# Nanobody designs against a bacterial carboxymuconolactone decarboxylase

The starting design is a 125-residue nanobody (VHH) that has no well-defined placement on its target, a bacterial carboxymuconolactone decarboxylase. All structures here are computed, and each change in binding is a model's judgement of the predicted interface rather than a measurement.

Target sequence: MRAYEALGEATQQAGPLDAKTRALAKLGIAVGAWREGAVHSHTRRALDAGCSPDEIRHVVLLATTTLGFPSMMAALTWVEDVLQKK

Starting binder: QVQLQESGGGLVQAGGSLRLSCAASGRTSSIYLMGWFRQAPGKEREFVATILSRYDLTYYTDSVKGRFTISRDNAKNTVYLQMNSLKPDDTAVYYCAAALKLSPSMDLRKYFDYWGQGTQVTVSS

Residues are numbered sequentially along each chain, without an antibody numbering scheme. Each design is compared with the parent sequence, meaning the best one so far.

## 1. Positions 33 and 102

The binder is changed by L to Y at position 33 in CDR1 and L to V at position 102 in CDR3, and predicted binding weakens. Neither version settles on the target, so contacts cannot explain the difference. The starting design remains the parent.

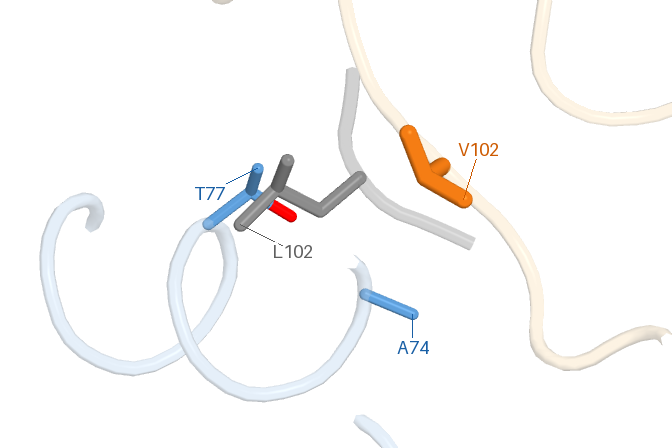
L to V at binder position 102 near target A74 and T77, with the old binder laid onto the new pose (old side chain gray, new orange, target blue). Dashes in these pictures mark polar contacts in a single prediction; some don't hold up in repeat predictions, and the text doesn't count them.

## 2. Positions 102, 104 and 111

L to Y at position 102, P to A at 104 and Y to W at 111, all in CDR3, give what is likely a far better binder than the parent. A defined pose appears. Binder Y102 lies against target L76, T77 and E80, binder A104 against target A74 and W78, and binder W111 against target F69, P70 and M73.

This surface is helical and largely nonpolar, which plausibly suits two broad rings and a small methyl group. The gain cannot be assigned to any one mutation, and all three are carried forward.

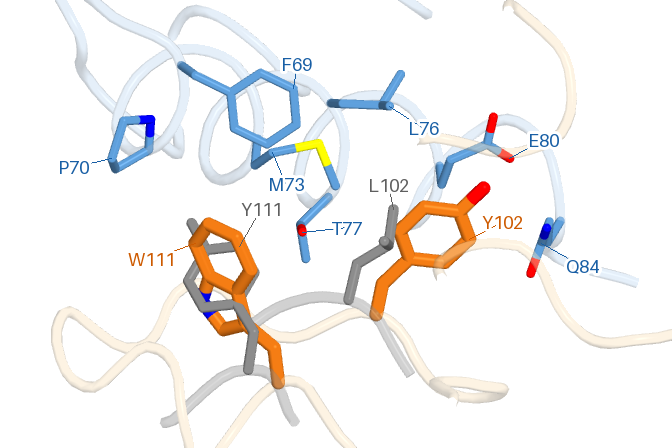
L to Y at binder position 102 and Y to W at 111, with target F69, P70, M73, L76, T77 and E80.

## 3. Position 102

With Y to I at position 102, predicted recognition of the target is poorer. Isoleucine still touches target L76 and T77 and adds M73, but no longer reaches E80. Binder S103 also loses its backbone hydrogen bond to target T77, and binder A104 leaves target A74. Tyrosine's length and flat ring may hold this stretch of CDR3 in place, and it stays.

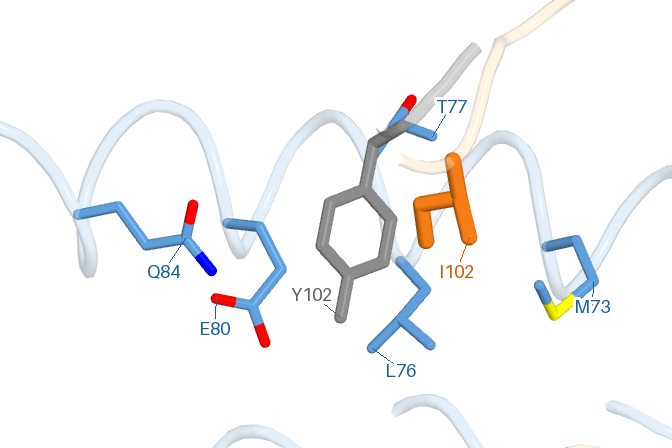
Y to I at binder position 102, with target M73, L76, T77 and E80.

## 4. Positions 57 and 108

The mutations are L to I at position 57 in CDR2 and L to P at 108 in CDR3, and predicted binding improves. Binder L57 touches only target F69, whereas I57 also reaches target L61, so its branching may fit this greasy patch better. Position 108 has no persistent target contact as either residue, though proline could stiffen the loop. Binder W111 loses target M73. Both mutations enter the parent sequence, their separate effects unknown.

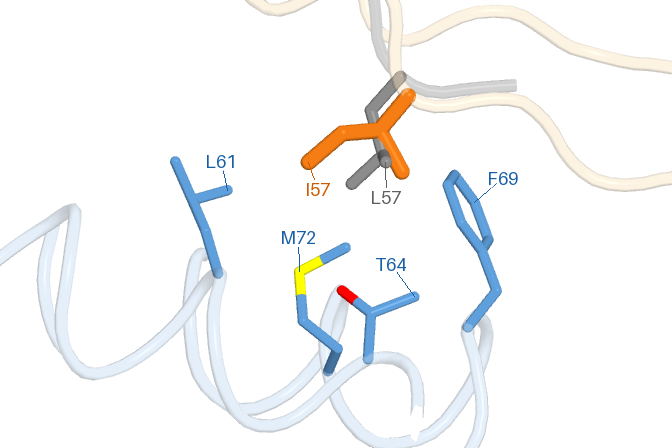
L to I at binder position 57, with target L61, T64, F69 and M72.

## 5. Positions 104 and 106

A to P at position 104 with M to F at 106 likely makes a far poorer binder. In the parent, A104 nestles against target A74, T77 and W78, while proline keeps only T77. Binder M106 spans target W34, P70 and S71, while phenylalanine keeps only W34. Binder Y32 loses target M73, and binder S103 loses its hydrogen bond.

Proline constrains the backbone, and a phenyl ring cannot bend as methionine does, so either might unseat CDR3. Neither is kept.

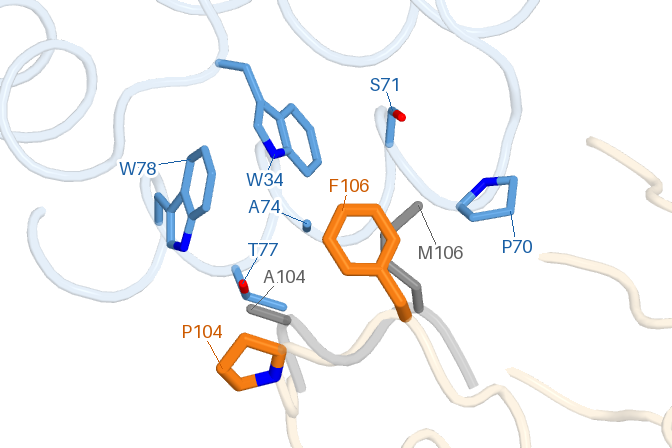
A to P at binder position 104 and M to F at 106, with target W34, P70, S71, A74, T77 and W78.

## 6. Positions 102 and 111

With Y to L at position 102 and W to F at 111, modelled recognition is much poorer. The binder no longer finds a reliable placement. In the parent, Y102 covers target L76, T77 and E80, and W111 covers target F69 and P70. Shrinking both probably removes too much packing surface, and the parent stands.

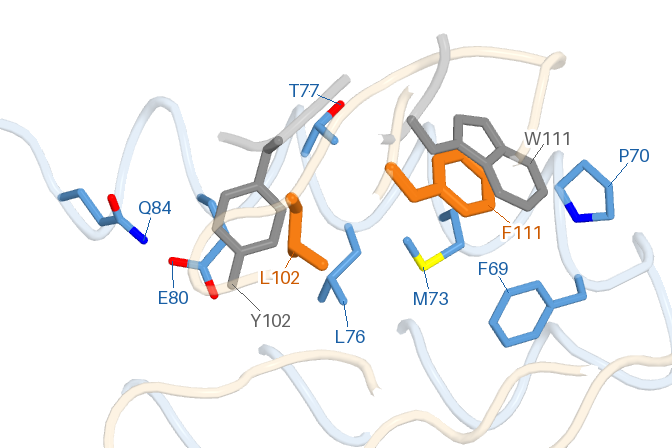
Y to L at binder position 102 and W to F at 111, with target F69, P70, L76, T77 and E80.

## 7. Position 52

The binder takes L to F at position 52 in CDR2, and predicted binding strengthens. Leucine touches target M73 and L76, and phenylalanine keeps these while extending to L61, F69 and M72. Binder W111 regains target M73 as binder Y32 and L33 lose it.

This mutation comes alone, so the gain is its own. The larger ring appears to fill out a hydrophobic patch that leucine only partly covers. F52 is carried forward.

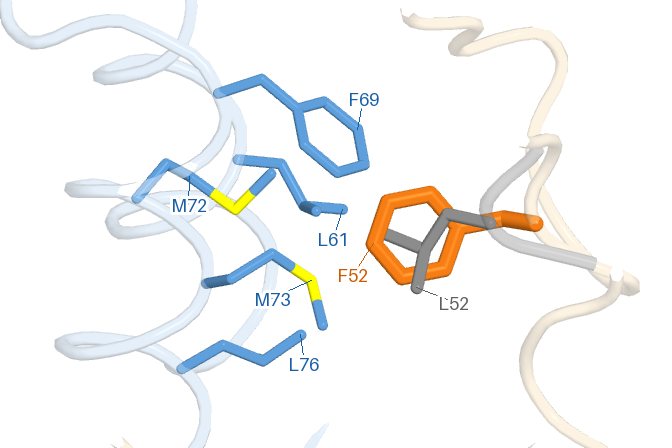
L to F at binder position 52, with target L61, F69, M72, M73 and L76.

## 8. Positions 33 and 52

L to T at position 33 with F to L at 52 likely gives a poorer binder. Binder L52 retains only target F69 from the ring's broad footprint. Position 33 is marginal either way: leucine grazes target F69 and M73, and threonine only M73.

Binder Y32 gains a hydrogen bond to target Q84 and binder Y102 reaches target M73, but binder A104 loses target T77 and binder M106 loses target S71. The result agrees with design 7, although T33 may contribute. Both mutations are dropped.

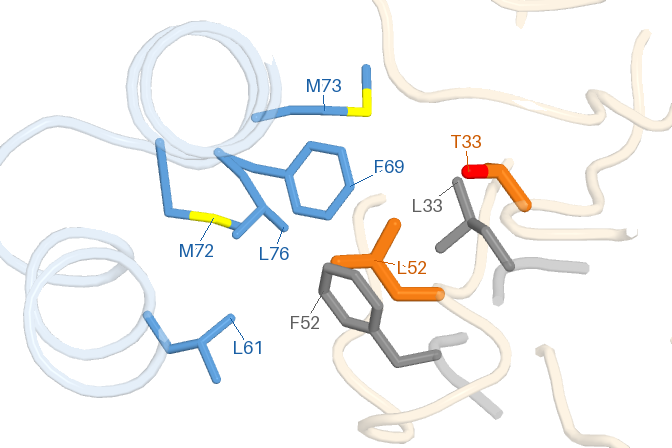
F to L at binder position 52 and L to T at 33, with target L61, F69, M72, M73 and L76.

## 9. Positions 55 and 59

With Y to W at both positions 55 and 59 in CDR2, predicted recognition is better. Binder W55 keeps tyrosine's contact with target L61 and adds target R57, whose long side chain can lie along an indole ring. Binder W59 covers target F69 and P70, as Y59 does, and binder Y32 returns to target M73. Broader aromatic faces may account for the gain, though the two mutations are not separated. Both are kept.

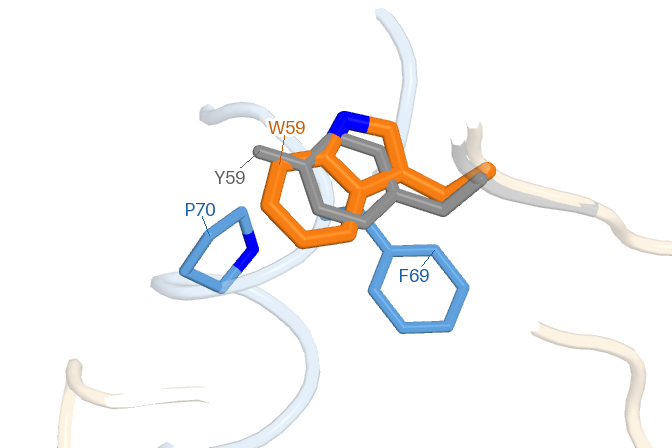
Y to W at binder position 59, with target F69 and P70.

## 10. Positions 54, 55 and 103

The mutations are R to L at position 54, W to I at 55 and S to I at 103, and predicted binding falls sharply. No dependable pose remains. In the parent, binder R54 forms a salt bridge with target D54, despite the like charge of target R57 nearby. Binder W55 rests on target R57 and L61, and the backbone of binder S103 hydrogen-bonds to target T77.

Leucine cannot form the salt bridge, and isoleucine offers less surface than tryptophan, but the blame cannot be divided. The parent is unchanged.

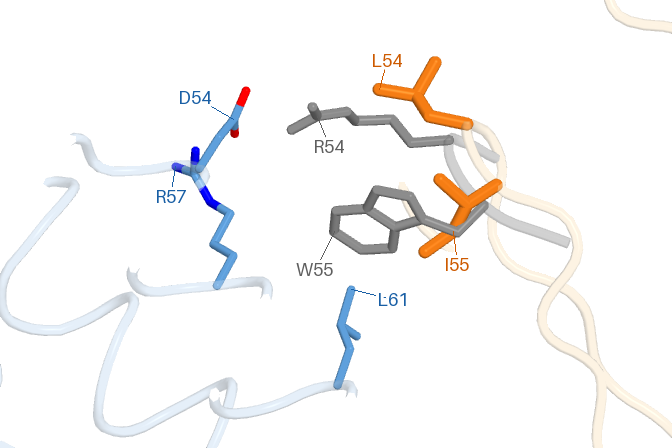
W to I at binder position 55 and R to L at 54, laid onto the earlier design's pose, with target D54, R57 and L61.

## 11. Position 102

Y to L at position 102 likely yields a poorer binder. Leucine touches target M73 and L76, giving up T77 and E80. Binder S103 loses its hydrogen bond, binder F52 loses target L61, and binder Y32 trades target M73 for a hydrogen bond to Q84.

As with isoleucine, hydrophobicity alone seems insufficient, and Y102 stays. The milder loss here hints that F111 contributes to the drop in design 6, although the parents differ.

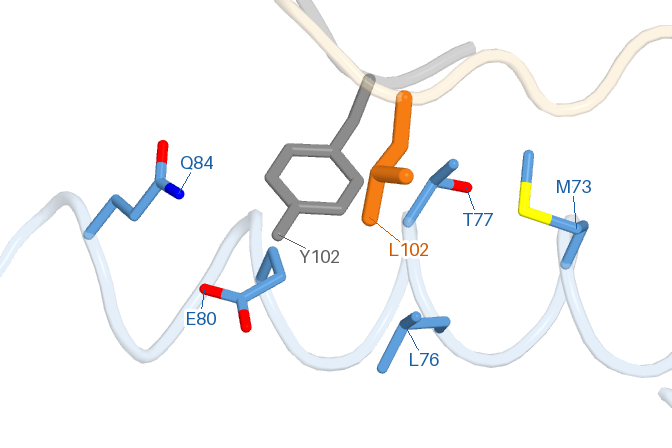
Y to L at binder position 102, with target M73, L76, T77 and E80.

## 12. Positions 55 and 106

With W to V at position 55 and M to L at 106, modelled recognition is poorer. Valine leaves target R57 and only brushes L61, while neighbouring binder R54 loses its salt bridge. Binder L106 holds target W34 and P70 but misses S71. Binder L33 gains contact with target M73. Both replacements have less reach, which may explain the loss, and neither is kept.

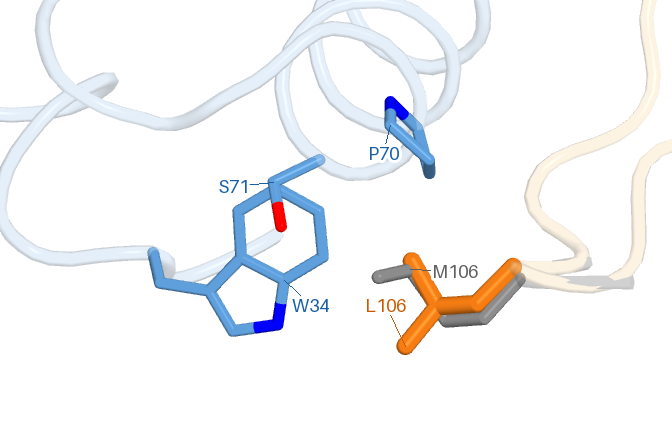
M to L at binder position 106, with target W34, P70 and S71.

## 13. Positions 50 and 58

The binder is changed by T to R at positions 50 and 58 in CDR2, and predicted binding drops steeply. The model cannot place this variant with confidence. In the parent, T50 sits against target F69 and T58 lightly touches it. Long, charged side chains probably fit badly around this nonpolar ring, so both threonines stay.

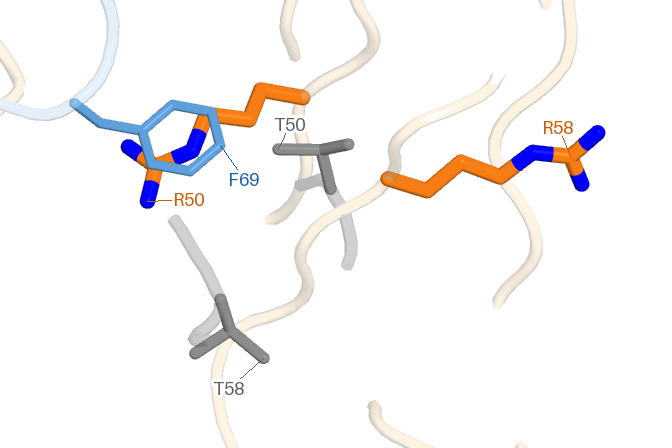
T to R at binder positions 50 and 58, with target F69.

## 14. Positions 54, 58 and 103

R to P at position 54, T to E at 58 and S to F at 103 likely make a far poorer binder. Neither P54 nor E58 holds a lasting target contact, so the salt bridge to target D54 and the light touch on target F69 disappear. Binder F103 only grazes target T77, without the backbone hydrogen bond, and binder M106 loses target S71.

That bond does not use serine's side chain, so its loss suggests a shifted loop. Any of the mutations could be responsible, and none is retained.

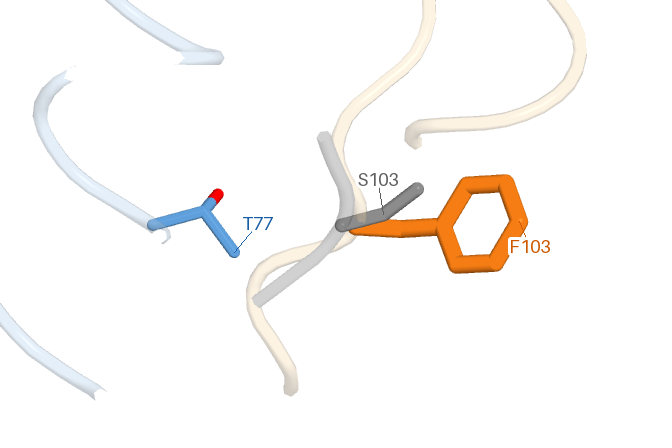
S to F at binder position 103, with target T77.

## 15. Position 33

With L to F at position 33, predicted recognition is poorer. Phenylalanine makes firm contact with target M73, which leucine only skims. Binder Y102 also gains M73, and binder Y32 exchanges it for a hydrogen bond to target Q84. However, binder F52 loses target L61 and binder A104 loses target T77. The added bulk seems to disturb better contacts elsewhere, and L33 stays.

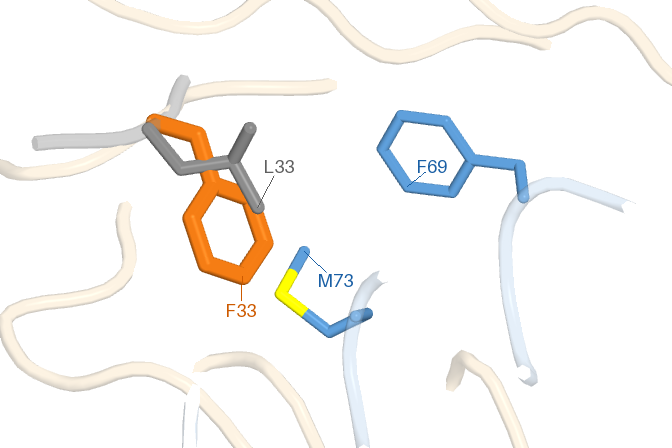
L to F at binder position 33, with target F69 and M73.

## 16. Positions 54, 55 and 59

The mutations are R to Y at position 54, W to I at 55 and W to I at 59, and predicted binding is greatly weakened. The pose becomes uncertain. CDR2 gives up both the charge that pairs with target D54 and the rings that cover target R57, L61, F69 and P70, probably too much to lose at once. The parent is retained.

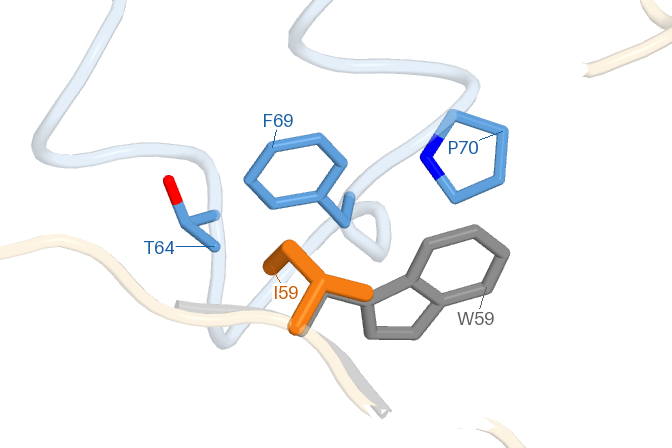
W to I at binder position 59, laid onto the earlier design's pose, with target T64, F69 and P70.

## 17. Positions 102 and 111

Y to Q at position 102 with W to V at 111 likely gives a far poorer binder. It has no settled placement. Flexible, polar glutamine and short valine seem unable to replace the rings that rest on target L76, T77 and E80 and on target F69, P70 and M73. As in design 6, removing both large rings undoes the pose, and the mutations are discarded.

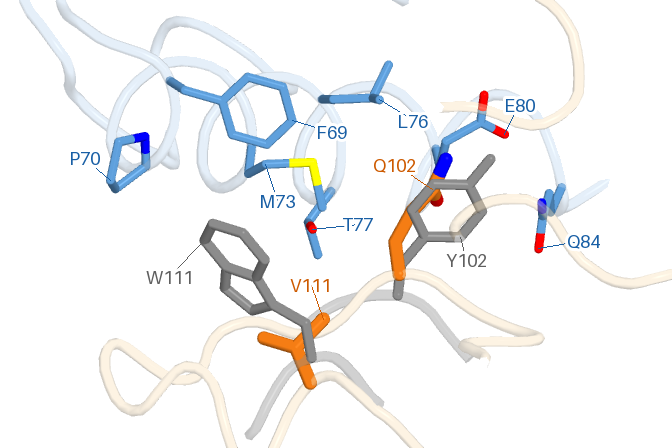
Y to Q at binder position 102 and W to V at 111, laid onto the earlier design's pose, with target F69, P70, M73, L76, T77 and E80.

## The resulting binder

Design 9 is the best overall, with a confidently modelled interface and far better predicted binding than the start. It carries the mutations from designs 2, 4, 7 and 9: F52, W55, I57, W59, Y102, A104, P108 and W111.

Final binder: QVQLQESGGGLVQAGGSLRLSCAASGRTSSIYLMGWFRQAPGKEREFVATIFSRWDITWYTDSVKGRFTISRDNAKNTVYLQMNSLKPDDTAVYYCAAALKYSASMDPRKWFDYWGQGTQVTVSS

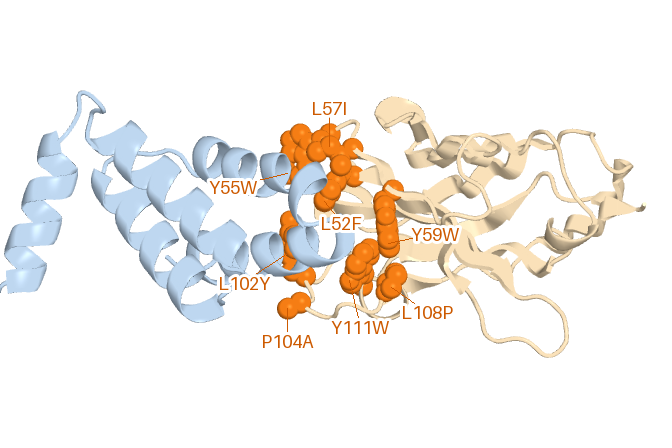
The whole final complex, with the target pale blue, the binder pale orange and side chains that differ from the start as orange spheres.

## What the target wants

The predictions favor broad hydrophobic coverage of the target's helical face around L61, F69, P70, M73 and L76. The clearest evidence, from single mutations, supports phenylalanine at binder position 52 and tyrosine at 102, where the ring extends to target T77 and E80.

Combined mutations point to tryptophan at binder positions 55, 59 and 111, isoleucine at 57, and arginine at 54 to pair with target D54. In CDR3, they favor small residues at 103 and 104, with the backbone hydrogen bond to target T77 preserved, and flexible methionine at 106 against target W34, P70 and S71.

The predictions argue against replacing the interface rings with smaller side chains, adding charge at binder positions 50 and 58 beside target F69, or stiffening and enlarging the 103–106 stretch. An aromatic ring does not suit every site: at binder position 33, phenylalanine gains a local contact yet lowers predicted binding.